# Mutational analysis of a nanobody designed against a DUF4864 protein

The target was a DUF4864 domain-containing protein from Hyphomicrobiales. The modelled site lay across several strands, where acidic and hydrophobic side chains sat close together, and extended onto the C-terminal tail.

Target sequence: MRIPASPCILACLAFTSPLCAHAQSDEDQTQVRTIISRQIAAFEHDDSTAAYSFAAPVLRQAFPTPEDFMASVRSGYSPIYRPKSYSFDGFRTAEGKFIQGVEILGQDGTYWEALYTLVRQDDGTWKIAGCLLVKTAAISA

Starting nanobody (VHH) sequence: EVQLVESGGGLVQTGDSLRLSCAASGSTDGITVVAWFRQAPGKQRELVARVVVDILTRYADFAKVRFTISRDTAKQTVYLQMSSLRPEDTAVYYCAVTQGLIDYWGQGTQVTVSS

In silico complex, binder last:
């Protein structure tokens, strides 16, 4: 059994570099923002099944069905249910949690900060565990 | 209902540091946003810094390096630490908080920076 003397000595490049760690961190930010955007889009289409699909177990325990979840969002979270516009703000991370700020302009012209808490699942995906909706100390109209 | 009283303003020289304090009193449970604004003569009031639920902090561009907002919830006091002060920082500085859906404002404290 003969192994050719090839330049496969570059096999020591199998070790991950710091660049791989940065790519994973950037991937997490992208995933979190995509999940939030997709849930807002699901609200826009009144797609309760899709909106609910992004919820973590703790949120599903609080709202046992997609219809219960959507009803709660419609009645109590109108700025994220029907934003006039939104943009991603800063974020913080800690031990499997990702807190993403979202600046929201409501349909009535009121400004809000939505603090989405996402939790990493065992399969490495992120799910929405909650959203704290806070009126900002904004300019009164 | 929340009452806000700012203090710590005054006349300082270019390059000085100054710490503003904002004492909150009354029914202070449930304050979710704390902020500092400023208004120079002839200008509109503008945000200096804001903290949402002690988690997310935002600074105006002019404040990002030189100013620090902080909160002591035990003392119900909001601070603005200002350093490297410049004549263009001359303004009335206002403390603001949000409780529920209501914004509360202080009376303001004058900061004057001489050259």
């Amino acid at each position: 059994m003969r192994i050719p003397a090839s330049p496969c000595i570059l096999a020591c490049l199998a070790f991950t570099s710091p660049l791989c760690a940065h790519a994973q961190s950037d991937e997490d930010q992208t995933q979190v923002r995509t999940i939030i955007s997709r849930q807002i889009a699901a609200f826009e289409h009144d797609d309760s099944t899709a909106a609910y699909s992004f919820a973590a177990p703790v949120l599903r325990q609080a709202f046992p069905t997609p219809e219960d979840f959507m009803a709660s969002v419609r009645s109590g979270y109108s700025p994220i249910y029907r934003p006039k516009s939104y943009s991603f703000d800063g974020f913080r991370t800690a031990e499997g949690k990702f807190i993403q700020g979202v600046e929201i302009l409501g349909q009535d012209g009121t400004y809000w900060e939505a603090l989405y808490t996402l939790v990493r699942q065992d399969d490495g995906t992120w799910k929405i565990a909650g959203c704290l909706l806070v009126k900002t100390a904004a300019i009164s109209a | 209902e929340v009452q806000l009283v700012e203090s710590g303003g005054g006349l300082v020289q270019t390059g000085d540091s100054l710490r503003l304090s904002c004492a909150a009193s009354g029914s202070t449970d449930g304050i979710t946003v704390v902020a500092w604004f400023r208004q120079a003569p002839g200008k509109q009031r503008e945000l200096v810094a804001r903290v949402v639920v002690d988690i997310l902090t935002r600074y105006a561009d002019f404040a990002k390096v030189r100013f620090t907002i902080s909160r002591d919830t035990a003392k119900q006091t909001v601070y603005l630490q200002m350093s490297s002060l410049r004549p263009e920082d001359t303004a009335v500085y206002y403390c603001a908080v949000t409780q529920g859906l209501i914004d509360y404002w202080g009376q303001g404290t004058q900061v004057t920076v001489s050259s």

Computed assessments of predicted structures, not experiments, underlie every statement about binding made here. Residues are numbered sequentially along each chain, without an antibody numbering scheme.

In the starting model, the binder's CDR2 loop met the strands: R50 and R58 formed salt bridges with target D89, E103 and E113, while V52, V53, I55 and L56 supplied nonpolar contacts. CDR1 and CDR3 lay around target K135 to A137, with CDR3 also reaching W112. Each mutant was made from, and compared with, the best design so far, termed the reference.

(1) I55D, in CDR2, was predicted to impair binding severely. Binder I55 had rested against target L115 and formed a backbone hydrogen bond with target R92, whereas the mutant could not be placed reliably on the target. A short, charged side chain was probably ill suited to this nonpolar contact. The starting design remained the reference.

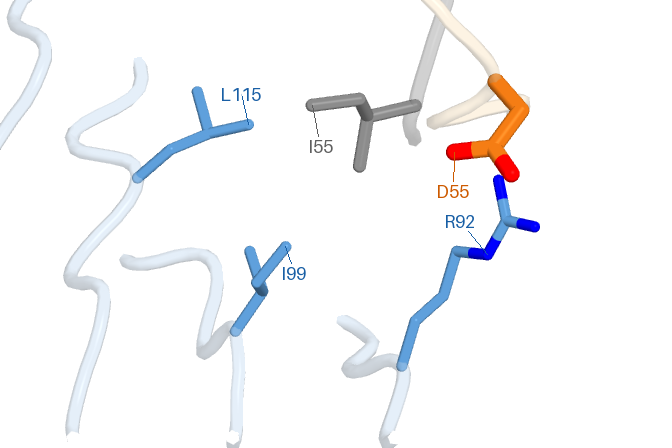
I55D laid onto the earlier pose, with the old side chain in gray, the new one in orange, and target R92, I99 and L115 in blue. These views use one predicted model apiece and draw its polar contacts as dashes; some don't hold up in repeat predictions, and the text doesn't count them.

(2) T98P, in CDR3, gave a large predicted loss and was discarded. The threonine had hydrogen-bonded to the backbone of target A137, and no dependable complex emerged with proline. Proline lacks both a hydroxyl and an amide hydrogen and restricts the backbone, so it may have distorted the base of the loop.

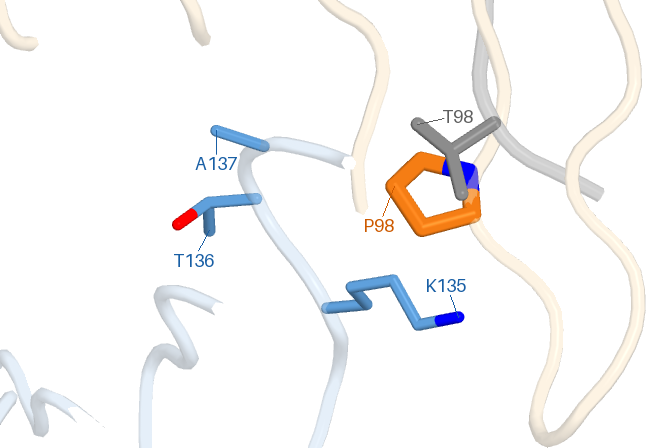
T98P beside target K135, T136 and A137.

(3) With R58G, in CDR2, predicted affinity was far lower, and arginine was retained. Binder R58 had formed salt bridges with target D89 and E103. The mutant's position was uncertain, but glycine offers neither charge nor reach, which suggested that pairing with these acids mattered.

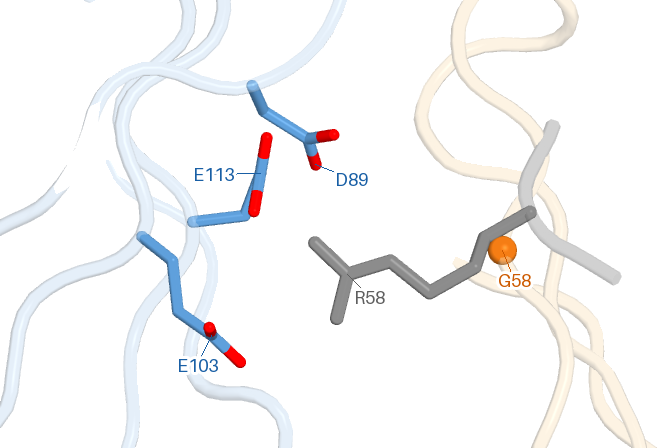
R58G with target D89, E103 and E113.

(4) V33Y, in CDR1, was predicted to improve binding. Valine had contacted target T136, and the larger tyrosine covered both T136 and A137. Further contacts appeared between binder F37 and target A137, binder V52 and target L115, and binder T98 and target K135. The ring plausibly filled space beside the tail and seated the binder more closely. This mutant became the reference.

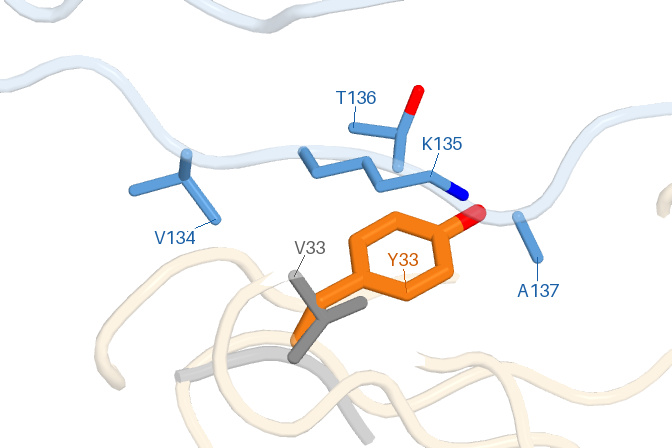
V33Y alongside target V134 to A137.

(5) Y33A/D103N, in CDR1 and CDR3, was predicted to diminish binding and was not kept. Alanine gave up the tyrosine's contacts with target T136 and A137 and only grazed V134 and K135. Binder N103 still met target A137 but lacked the salt bridge that D103 made with target K135 in the reference. Elsewhere, binder V52 lost target L115, while binder R50 gained target T136 and binder L101 gained a backbone hydrogen bond to target K135. Either the missing ring or the missing charge could have been responsible.

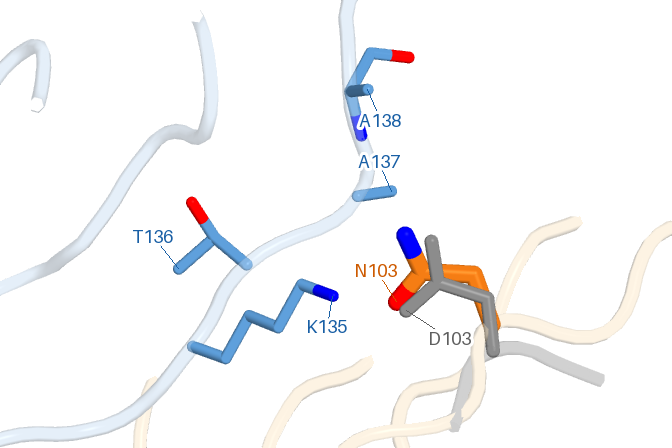
The D103N mutation with target K135 to A138.

(6) T98L, in CDR3, lowered predicted affinity sharply, leaving the reference unchanged. Binder T98 had by now been lying against target K135, and the leucine mutant yielded no trustworthy arrangement. Leucine is longer than threonine and branches farther from the backbone, so its shape may have fitted poorly. Added hydrophobicity alone was evidently insufficient.

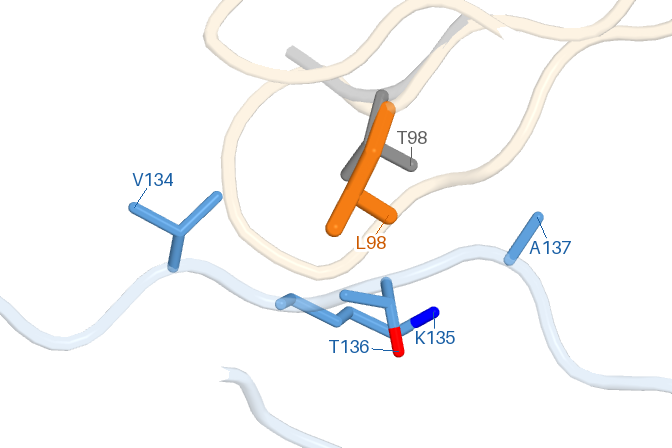
T98L superimposed on the earlier pose, near target V134 to A137.

(7) I55W, in CDR2, produced a predicted gain. In the reference, isoleucine had touched target I99 and L115 and made a backbone hydrogen bond to R92; tryptophan instead lay against F91, R92 and I99. Its neighbours adjusted, with binder L56 exchanging target F91 and L115 for E113, and binder V52 also losing L115. The broad indole ring, which suits both aromatic and arginine partners, probably outweighed these losses. I55W joined V33Y in the reference.

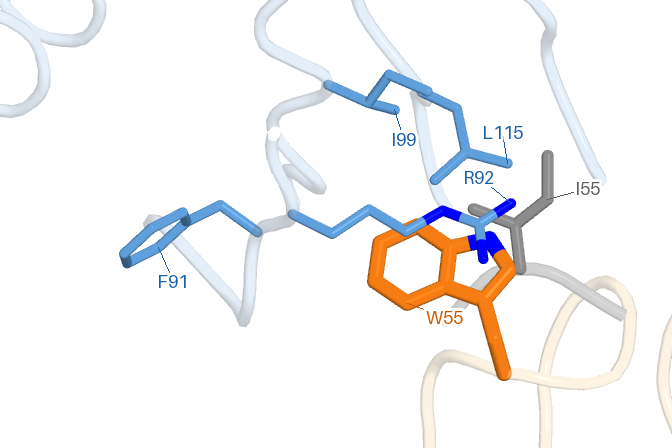
I55W among target F91, R92, I99 and L115.

(8) W55L/G100S, in CDR2 and CDR3, was predicted to diminish binding greatly and was set aside. Binder W55 had covered target F91, R92 and I99, while binder G100 had only brushed target K135. The mutant could not be positioned with confidence. Leucine may have offered too little surface, or serine may have disfavoured a loop shape open to glycine, but the two effects could not be separated.

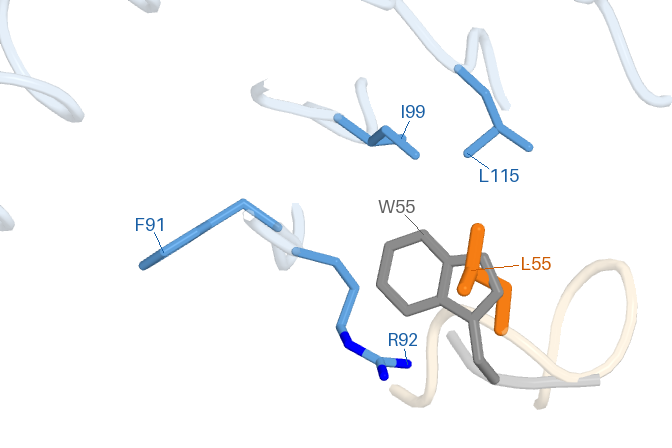
The W55L mutation with target F91, R92, I99 and L115.

(9) For V52Q, in CDR2, the predicted loss was large, and valine stayed. It had sat against target E113 and V134, and the glutamine mutant had no well-defined binding mode. A longer, polar side chain was probably hard to accommodate in a space suited to a compact one.

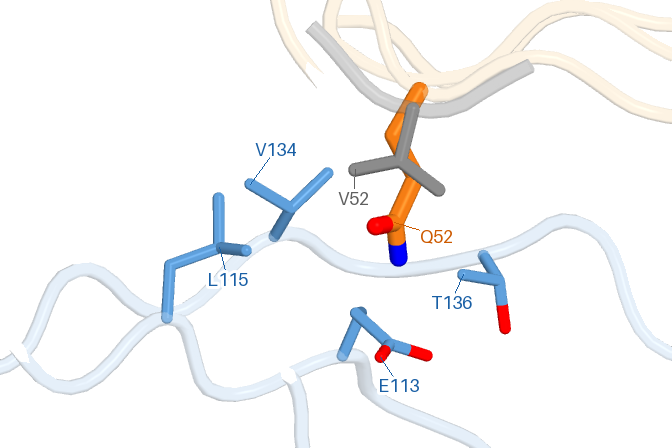
V52Q laid onto the earlier pose, with target E113, L115, V134 and T136.

(10) L101I, in CDR3, was predicted to impair binding and was not adopted. Leucine had contacted target W112 and K135, whereas isoleucine scarcely reached K135 and no longer met W112. Binder D103 also lost its contact with target A137. As the two residues are isomers, the result pointed to shape, with leucine carrying its bulk farther out towards the tryptophan.

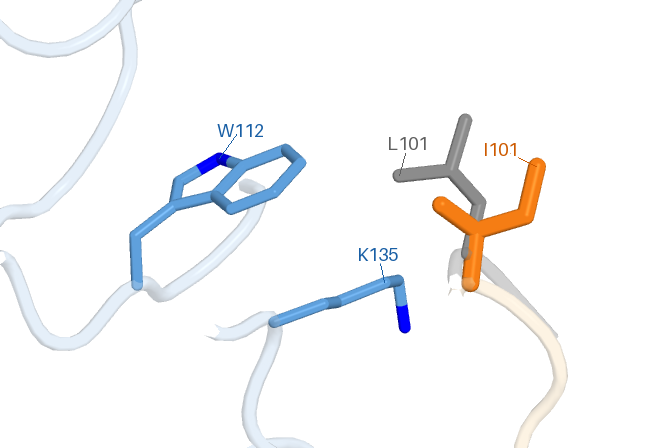
L101I next to target W112 and K135.

(11) With L56F, in CDR2, predicted affinity was much lower, so leucine was kept. Phenylalanine preserved the contacts with target D89, G90 and E113 and added F91, G101 and L115. At the same time, binder V52 lost target V134 and binder W55 lost target F91. The ring may have displaced its neighbours, although the contacts did not explain so large a loss.

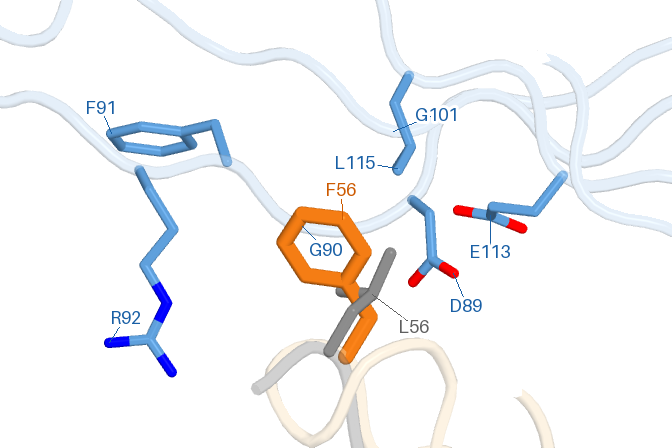
L56F amid target D89 to R92, G101, E113 and L115.

(12) V52K/R58W, both in CDR2, led to a large predicted loss and was dropped. Binder V52 had contacted target E113 and V134, and binder R58 had paired with target D89 and E103. No reliable complex was obtained for the mutant. Neither mutation was isolated, but the result agreed with V52Q and R58G, and a positive charge at 52 apparently did not replace the one removed from 58.

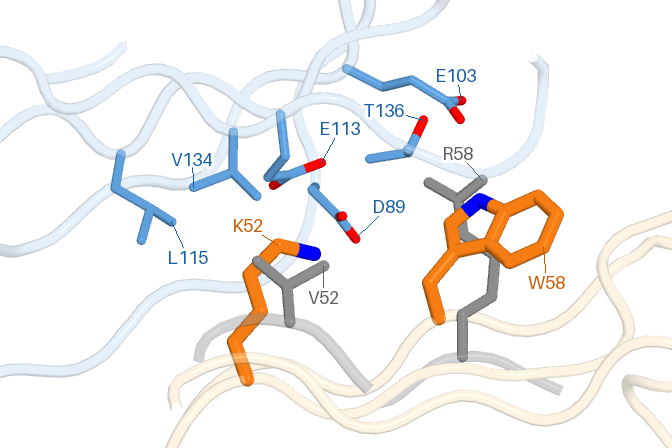
V52K/R58W with target D89, E103, E113, L115, V134 and T136.

(13) V53E/T98I, in CDR2 and CDR3, was predicted to boost binding greatly. Binder V53 had touched target L115, and glutamate extended this to L115, L132 and V134, presumably through its methylene groups, since it formed no salt bridge. Binder I98 spanned target K135, T136 and A137, where threonine had met only K135. Binder L101 gained a backbone hydrogen bond to target K135, while binder D103 lost target A137. Unlike leucine or proline, isoleucine shares threonine's β-branching, and it may have preserved the local shape while adding nonpolar surface. Neither mutation could be credited alone, and both entered the reference.

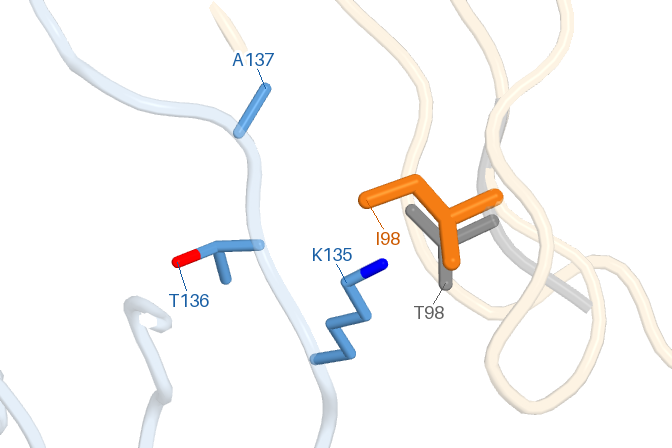
The T98I mutation beside target K135, T136 and A137.

(14) L56E/R58P, both in CDR2, was predicted to impair binding severely, and the reference stood. Binder L56 had lain against target D89, G90 and E113, and binder R58 had formed a salt bridge with target E103. The mutant's placement was unresolved. Adding an acid and removing a base probably caused repulsion at this acidic patch, and proline may also have strained the backbone.

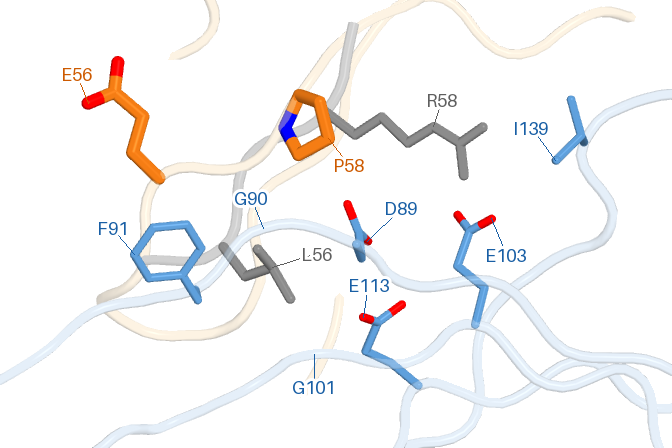
L56E/R58P superimposed on the earlier pose, with target residues including D89, G90, E103 and E113.

(15) L101Y, in CDR3, gave a far lower predicted affinity and was rejected. Leucine had contacted target W112 and K135, with a backbone hydrogen bond to the latter, whereas the mutant found no convincing fit. The bulky ring may have prevented that close approach. Together with L101I, this suggested a narrow shape preference.

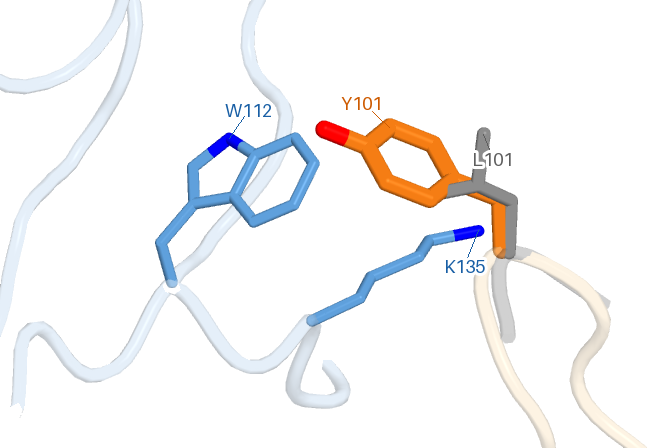
L101Y laid onto the earlier pose, near target W112 and K135.

(16) R58N, in CDR2, brought a large predicted loss and was not carried forward. Arginine had paired with target E103, and the mutant complex could not be modelled reliably. Asparagine is polar but short and neutral, so the position appeared to need arginine's charge, its length, or both.

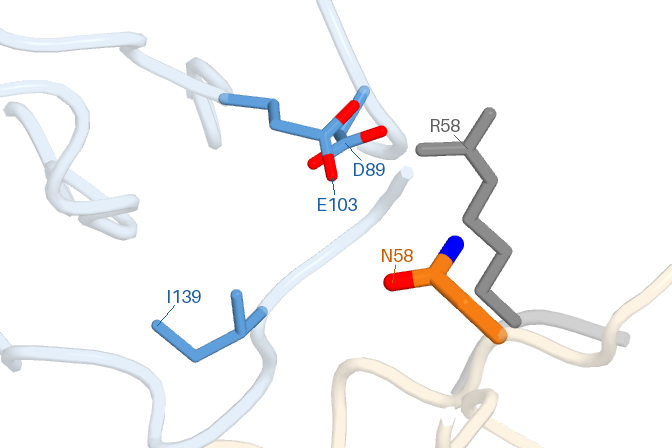
R58N with target D89, E103 and I139.

The best design overall was V33Y/V53E/I55W/T98I. Its predicted affinity was far higher than that of the starting nanobody, and its interface was modelled with confidence.

Final sequence: EVQLVESGGGLVQTGDSLRLSCAASGSTDGITYVAWFRQAPGKQRELVARVVEDWLTRYADFAKVRFTISRDTAKQTVYLQMSSLRPEDTAVYYCAVIQGLIDYWGQGTQVTVSS

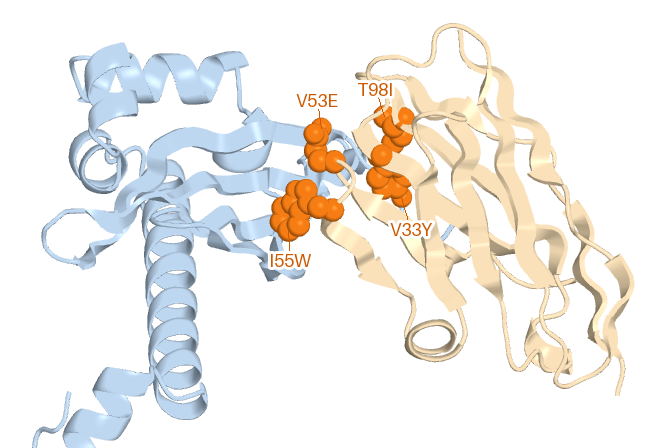
The final complex, with the target in pale blue, the binder in pale orange, and side chains that differ from the start as orange spheres.

On the target's strands, the predictions favoured a binder that met the acidic patch of D89, E103 and E113 with arginines at 50 and 58, although R50 was never varied. Around these they favoured a compact valine at 52, leucine at 56, and a broad aromatic residue at 55 against target F91, R92 and I99. Along the tail, they favoured tyrosine at binder position 33 and leucine at 101, the latter reaching target W112 and K135. Glutamate at 53 and the β-branched isoleucine at 98 were supported only as a pair. In the final model, binder D103 also paired with target K135, and the unvaried framework residues F37, Q44, R45 and L47 held target A137, I139 and A141, partly through backbone hydrogen bonds.

The predictions disfavoured replacing binder R58, placing an acid at 55 or a long polar residue at 52, using proline or leucine at 98, and introducing an aromatic ring at 56 or 101 or isoleucine at 101. Extra bulk was predicted to help only at particular positions, and a side chain that touched more of the target did not necessarily raise predicted affinity.